# Editing a minibinder against a Latilactobacillus curvatus MSCRAMM protein

A histidine sits between two valines on one face of a target strand, a polar ring in nonpolar company. The target is an MSCRAMM family protein from Latilactobacillus curvatus, possibly a single domain of it, and the binder has 89 residues. All structures and binding outcomes here are computed, not measured.

Target sequence: MAPGTLVIHNVDQRKQTPLVGATFRLETAAGKVARQQIVIGAAGQVVVDNLKTGDYQLIQTTAATAYRVTPTPIVVKIQGNHEITPITVGISKLQALLLLIKWTAIPTNHWSVRSTKCNHQREKY

Starting design: MSKEEFFKEIKEYLKREMPELRVEFMGAKGNPLVHIKAPSGGYFSLMSKELVENSPPGKRDIEIIPIDKDASLEEVKEKVKEALEKASQ

The two are predicted to dock like this:
């Protein structure tokens, strides 16, 4: 049987808008690597061609900036005869980036408190 | 007609009019698209102009064909034919 094609569309889970830059690995159902380093490209899409028919697992390996790596493998069934198997992968933003920004944003009023001590101080931020 | 219904119609029209292509509808609610695999091996994605304008740039493994909301099915077919010809150069 002629091989099949996987097309991945990677989107923000909430907005459903395209994301670029995540990477994936495709394994056979037995766990053998079928494709290494699948990089999501323009408009959040990538083609993985020349796949033997069968069951696979799609595993995210890296994330787009500010997004999570989804830990759960996605089951993908590939049809032969040059058929296209489309899959949309929704990814959630990292909540920790928002918390880290708040935690590391030290108010410049610490520097303003220094200024009330008659030292050379920055009066605004 | 909804944008999703139109893109599903595009899929059926292209499958009928250009049976040598492999054509498949995909996409989330509100952001439909149609993927095309040519017998020569080229890959194309039909997307609304709005989605293309709001999509991040990246490496192009797939040629993007923007579709106007007012396009006829025949106009879509002609755009696909033009893209196939350009890719064969």
């Amino acid at each position: 049987m002629a091989p099949g094609t996987l097309v991945i569309h990677n989107v923000d889970q909430r907005k459903q808008t395209p994301l670029v830059g995540a990477t994936f690995r495709l394994e056979t159902a037995a766990g053998k690597v079928a494709r290494q380093q699948i990089v999501i490209g323009a408009a959040g899409q990538v083609v993985v061609d020349n796949l033997k028919t069968g069951d696979y697992q799609l595993i995210q390996t890296t994330a787009a900036t500010a997004y999570r790596v989804t830990p759960t493998p996605i089951v993908v069934k590939i049809q032969g005869n040059h058929e296209i198997t489309p899959i949309t992968v929704g990814i959630s933003k990292l909540q920790a980036l928002l918390l880290l920004i708040k935690w590391t944003a030290i108010p410049t009023n610490h520097w303003s408190v220094r200024s009330t001590k008659c030292n050379h101080q920055r009066e605004k931020y | 007609m909804s944008k999703e219904e139109f893109f599903k119609e595009i899929k059926e029209y292209l499958k009928r009019e250009m049976p040598e292509l492999r054509v498949e509808f995909m996409g989330a609610k509100g952001n439909p698209l149609v993927h095309i695999k040519a017998p020569s091996g080229g890959y194309f994605s039909l997307m609304s102009k709005e989605l293309v304008e709001n999509s991040p740039p990246g490496k192009r493994d797939i040629e993007i064909i923007p579709i106007d909301k007012d396009a006829s099915l025949e106009e879509v077919k002609e755009k696909v034919k033009e893209a196939l010809e350009k890719a064969s150069q």

Each variant is compared with the working design, the best one so far. Edits are always to the binder.

## Methionine 26 to glutamate

Q: What does methionine 26 to glutamate do?

A: Computed binding drops sharply. Met26, on the binder's first strand, packs against the target's His9 and Pro86, whereas the variant finds no reliable placement. A charge is probably costly in that partly nonpolar spot.

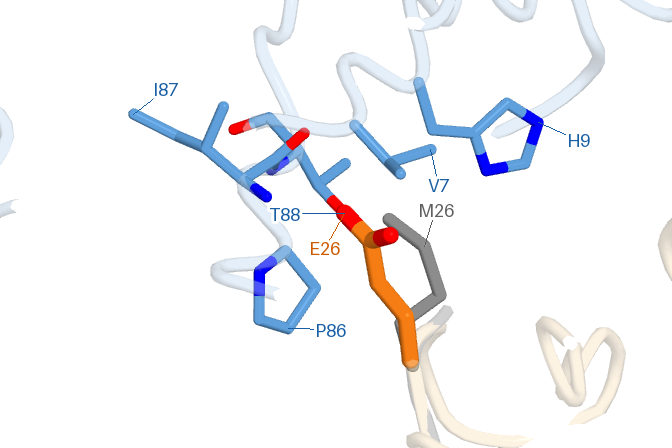
Methionine 26 to glutamate, overlaid on the earlier pose, with the old side chain gray, the new one orange, and target residues including His9 and Pro86 blue. Dashes in these pictures mark polar contacts in a single prediction; the description keeps to bonds found in a majority of the models.

## Tyrosine 43 to serine, isoleucine 62 to methionine

Q: How do tyrosine 43 to serine and isoleucine 62 to methionine fare together?

A: The variant is a far poorer predicted binder, with no dependable pose. Tyr43, on the third strand, covers the target's Val47 and hydrogen-bonds to Asp49, while the loop residue Ile62 rests on target residues Gln45 through Val47. Either edit could be responsible.

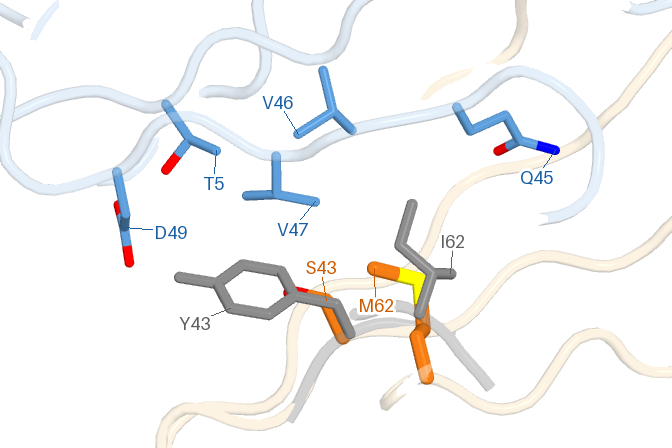
Tyrosine 43 to serine and isoleucine 62 to methionine, overlaid on the earlier pose near target Val47 and Asp49.

## Glycine 27 to alanine, lysine 59 to arginine, arginine 60 to tyrosine

Q: What follows from glycine 27 to alanine, lysine 59 to arginine and arginine 60 to tyrosine?

A: Predicted binding is much weaker, and the pose becomes uncertain. Of these loop residues, Gly27 and Arg60 only graze the target, and Lys59 bonds backbone to backbone with target Ala42. Those contacts don't explain the drop.

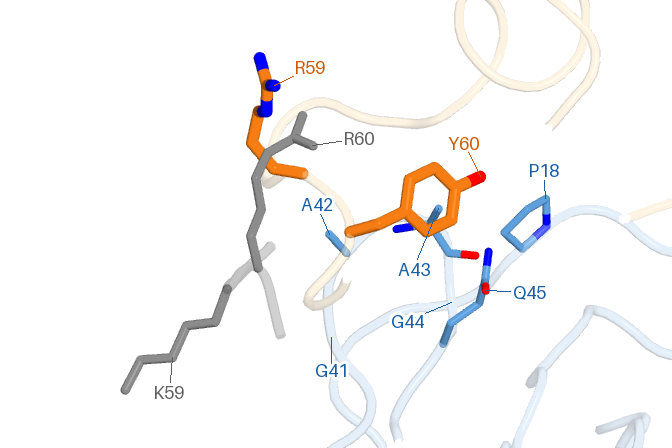
Lysine 59 to arginine and arginine 60 to tyrosine, overlaid on the earlier pose near target Ala42.

## Tyrosine 43 to alanine

Q: What happens with tyrosine 43 to alanine?

A: Computed binding goes far down. A methyl group cannot replace the ring's packing on target Val47 and Asp49, and no convincing pose remains. Since this edit stands alone, it suggests that the position needs a large side chain.

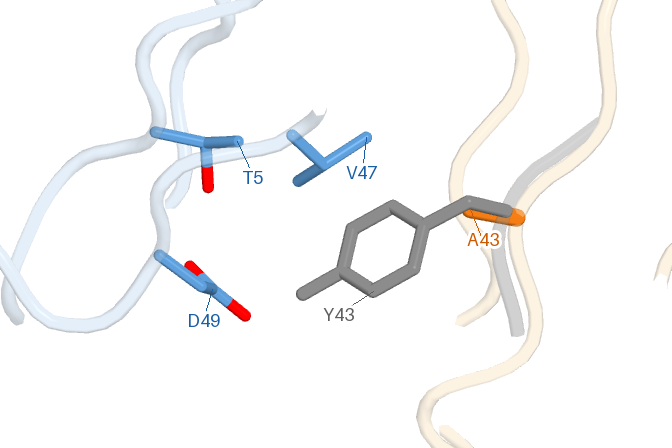
Tyrosine 43 to alanine, overlaid on the earlier pose beside target Thr5, Val47 and Asp49.

## Leucine 51 to alanine, isoleucine 62 to glutamine

Q: What about leucine 51 to alanine with isoleucine 62 to glutamine?

A: This variant is predicted to bind more weakly, and its placement is uncertain. Leu51, on the second helix, packs on target Pro18, and Ile62 on target Val46 and Val47. Shrinking one and making the other polar plausibly weakens both nonpolar patches, though the effects can't be separated.

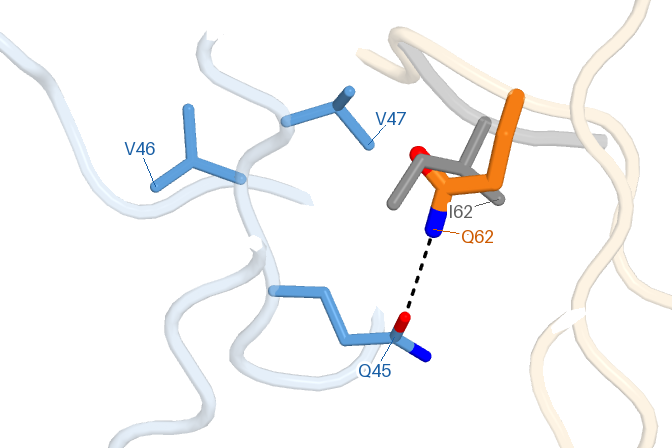
Isoleucine 62 to glutamine beside target Gln45, Val46 and Val47.

## Histidine 35 to leucine, proline 57 to lysine

Q: What comes of histidine 35 to leucine and proline 57 to lysine?

A: Computed binding goes up a lot, and this becomes the working design. On the second strand, His35 packs on target Val7 and hydrogen-bonds to Gln45. Leucine gives up that bond but touches both Val7 and Ile84, a natural match for a nonpolar side chain. Loop position 57 only brushes the target before and after, so leucine is the likelier cause, though it isn't tested alone.

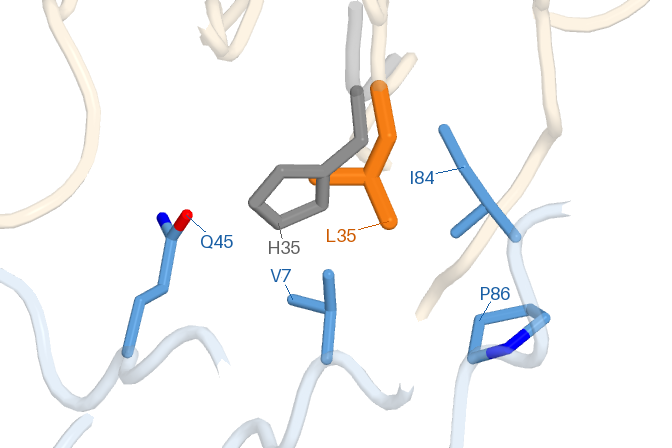
Histidine 35 to leucine among target Val7, Gln45, Ile84 and Pro86.

## Arginine 22 to glutamate, glycine 27 to lysine, lysine 29 to asparagine

Q: How does the binder take arginine 22 to glutamate, glycine 27 to lysine and lysine 29 to asparagine?

A: It is predicted to bind far more weakly, without a trustworthy pose. Arg22, on the first strand, forms a salt bridge with target Glu83 and hydrogen-bonds to the backbone of Asn81. Glutamate there would face its own charge, a plausible cause, although the two loop edits may contribute.

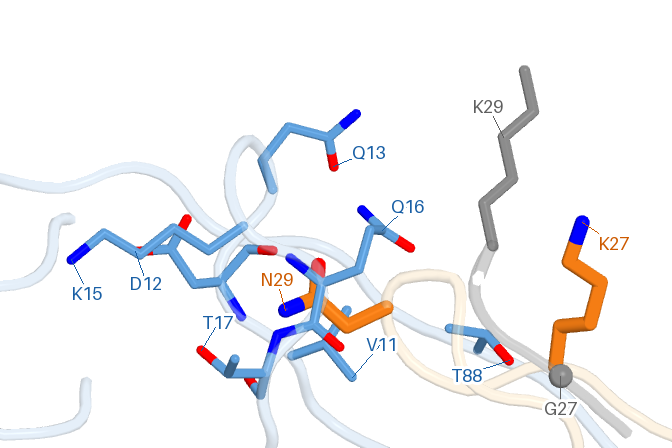
Glycine 27 to lysine and lysine 29 to asparagine, overlaid on the earlier pose near target Gln16 and Thr88.

## Lysine 29 to arginine

Q: What does lysine 29 to arginine do?

A: Computed binding is essentially unchanged, and the edit is not kept. Both positively charged side chains barely reach target Gln16 from their loop, so the interface has little to notice.

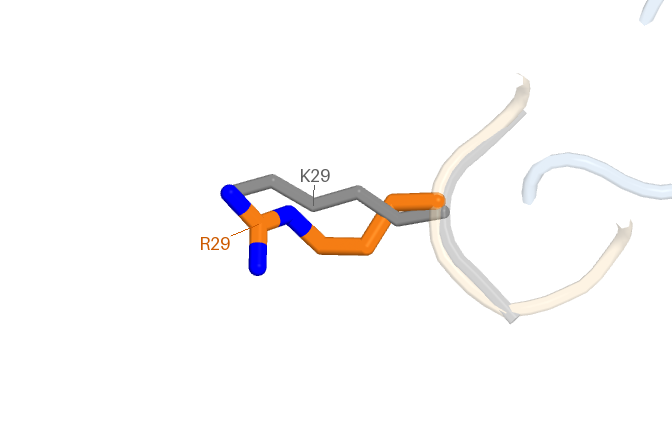
Lysine 29 to arginine, with no target residue close enough to draw.

## Glycine 27 to proline, asparagine 31 to serine

Q: Where do glycine 27 to proline and asparagine 31 to serine lead?

A: They give a poorer predicted binder. Ser31 keeps the hydrogen bond from Asn31 to the backbone of target Gln16 and adds packing on Pro18, but the binder's Arg22 trades its bond to target Asn81 for one to His82. Proline may constrain the loop unhelpfully; the local contacts don't explain the loss.

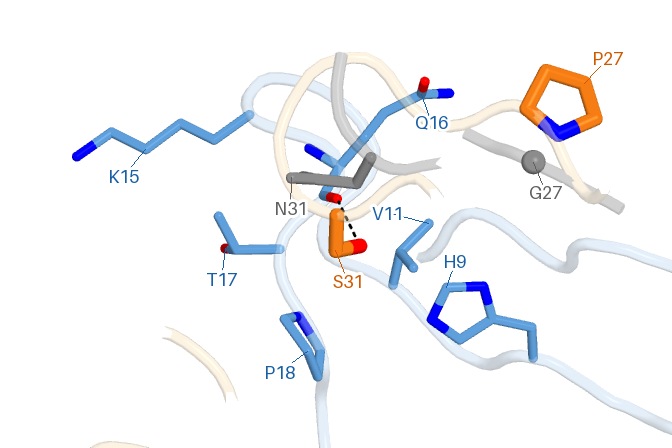
Glycine 27 to proline and asparagine 31 to serine near target His9, Gln16 and Pro18.

## Lysine 37 to leucine

Q: What is the effect of lysine 37 to leucine?

A: Computed binding goes down. Leucine preserves this second-strand position's packing on target Ile84 but cannot make lysine's hydrogen bond to His82. With target Thr5 and Asp49 also nearby, a long side chain with a polar tip probably fits better.

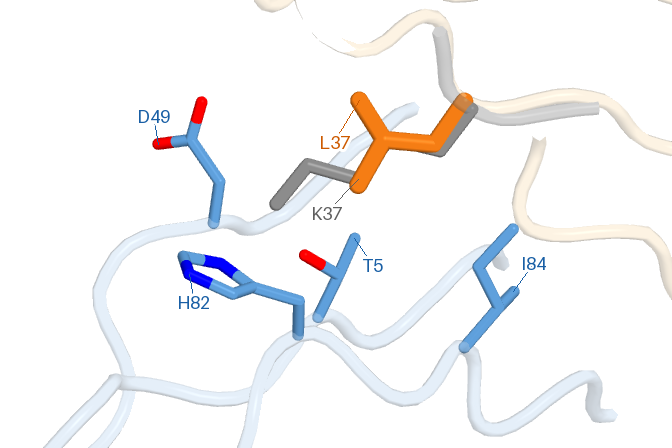
Lysine 37 to leucine beside target Thr5, Asp49, His82 and Ile84.

## Tyrosine 43 to phenylalanine

Q: How does tyrosine 43 to phenylalanine turn out?

A: The variant is predicted to bind more tightly and becomes the working design. The hydroxyl's bonds to target Thr5 and Asp49 disappear, but the ring still packs on both and on Val47, and the binder's Lys37 picks up a bond to Thr5. Set beside the alanine result, this suggests that the ring is what matters.

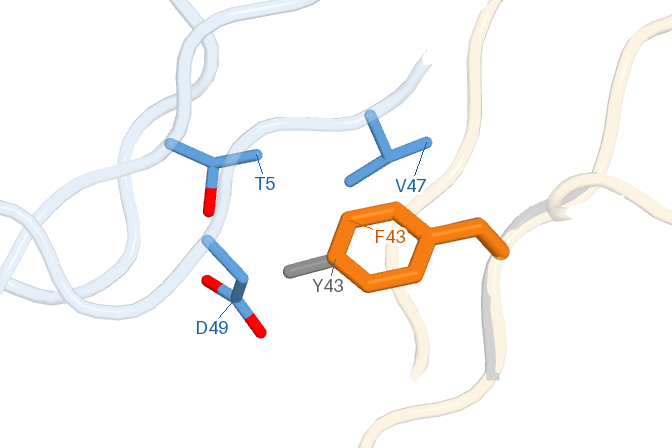
Tyrosine 43 to phenylalanine against target Thr5, Val47 and Asp49.

## Glutamate 24 to tyrosine

Q: What happens with glutamate 24 to tyrosine?

A: Predicted binding weakens. Glu24, on the first strand, lies near the like charge of target Glu83, and tyrosine replaces that apparent repulsion with a hydrogen bond. However, the binder's Arg22 and Leu35 both lose contact with target Ile84, and Arg22 lets go of Asn81. Those losses may outweigh the gain.

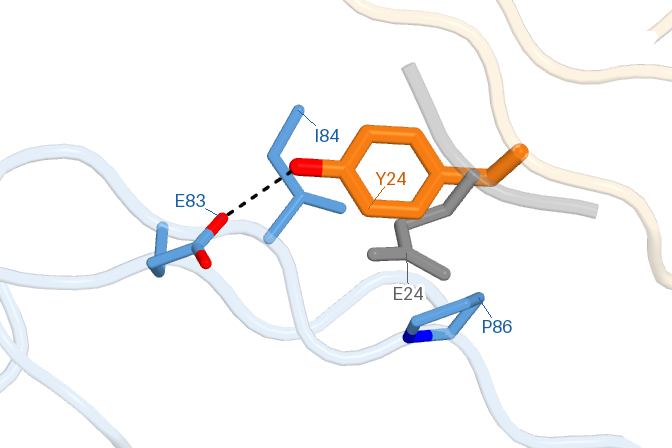
Glutamate 24 to tyrosine beside target Glu83, Ile84 and Pro86.

## Methionine 26 to glycine, lysine 29 to arginine, phenylalanine 43 to tyrosine

Q: What results from methionine 26 to glycine, lysine 29 to arginine and phenylalanine 43 to tyrosine?

A: This is a better predicted binder, and all three edits carry forward. Methionine's packing on target Val7, His9 and Pro86 vanishes, but the backbone of neighboring Gly27 now hydrogen-bonds to target Thr88. Tyr43 regains its bond to target Thr5, while Arg29 remains peripheral.

Earlier, arginine alone was neutral and phenylalanine beat tyrosine, which points to glycine without proving it. Methionine's packing appears dispensable, so glutamate's trouble at 26 more likely came from its charge.

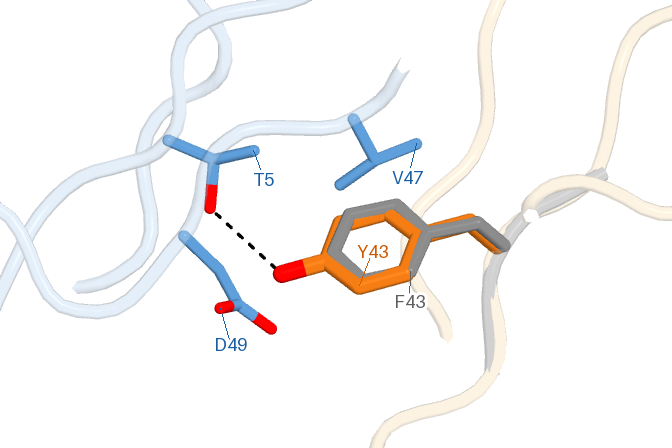
Phenylalanine 43 to tyrosine beside target Thr5, Val47 and Asp49.

## Leucine 51 to aspartate

Q: What does leucine 51 to aspartate do?

A: Computed binding falls. Leucine rests on target Pro18, while aspartate makes no lasting contact. A short, charged side chain seems a poor partner for proline's nonpolar ring.

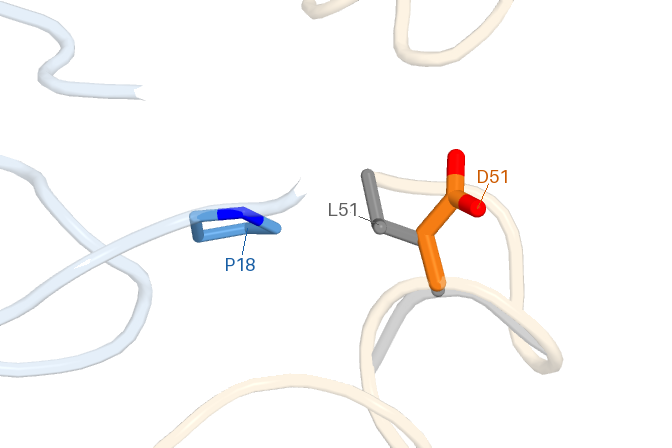
Leucine 51 to aspartate near target Pro18.

## Glutamate 24 to leucine

Q: How does glutamate 24 to leucine fare?

A: It makes a much poorer predicted binder. Leucine retains packing on target Ile84 and Pro86 and removes the like-charge pairing. Yet, as with tyrosine, the binder's Arg22 loses target Asn81 and its Leu35 loses Ile84. Glutamate may help position its neighbors, though the contacts don't explain so large a drop.

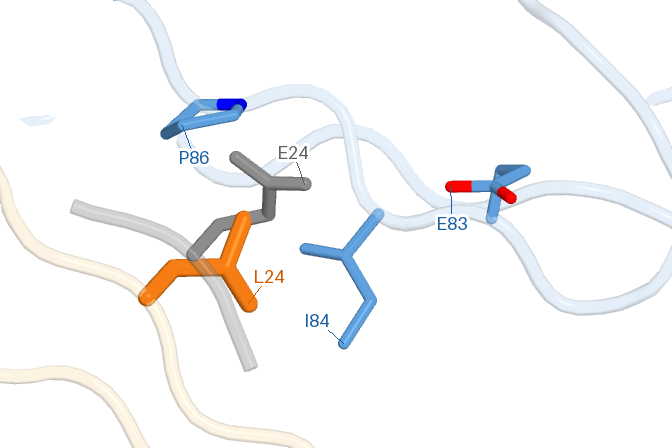
Glutamate 24 to leucine beside target Glu83, Ile84 and Pro86.

## Proline 56 to leucine

Q: What comes of proline 56 to leucine?

A: The variant is predicted to bind far more weakly. Pro56 nestles against target Pro18, Leu19 and Val20 and bonds backbone to backbone with Ala43, whereas leucine merely skims Ala43. Proline's compact, rigid ring probably shapes this binder loop to fit.

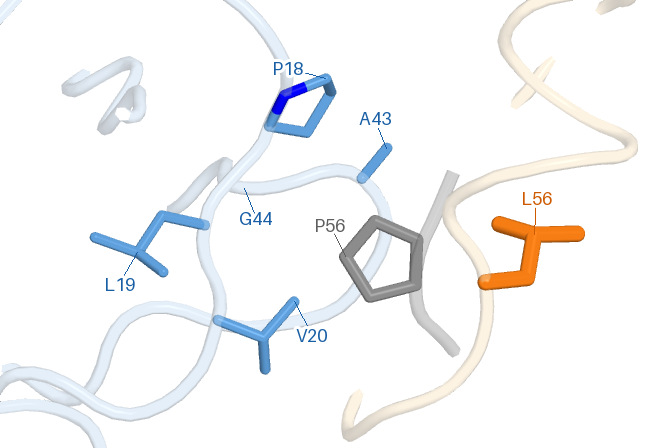
Proline 56 to leucine near target Pro18, Leu19, Val20 and Ala43.

## What this target wants

The best design carries histidine 35 to leucine, proline 57 to lysine, methionine 26 to glycine and lysine 29 to arginine, with tyrosine restored at 43. It is a far better predicted binder than the start, with a confidently modelled interface.

Final design: MSKEEFFKEIKEYLKREMPELRVEFGGARGNPLVLIKAPSGGYFSLMSKELVENSPKGKRDIEIIPIDKDASLEEVKEKVKEALEKASQ

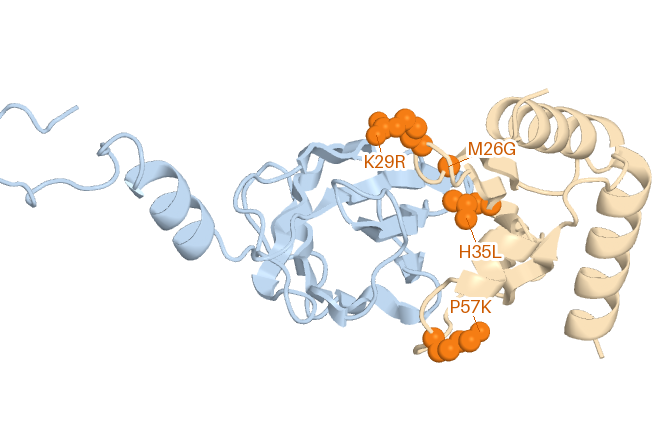
The final complex, with the target pale blue, the binder pale orange and side chains that differ from the start as orange spheres.

The predictions favor an aromatic ring at binder position 43 over target Val47, leucine at 51 and proline at 56 against target Pro18, and a long, polar-tipped lysine at 37. Evidence from combined edits also supports leucine at 35 between target Val7 and Ile84, arginine at 22 facing target Glu83, isoleucine at 62, and glycines at 26 and 27.

They disfavor small side chains at 43, negative charges at 26 or 51, and leucine at 37 or 56. They also favor leaving the binder's Glu24 in place: both replacements remove an apparent charge conflict, yet both lower computed binding.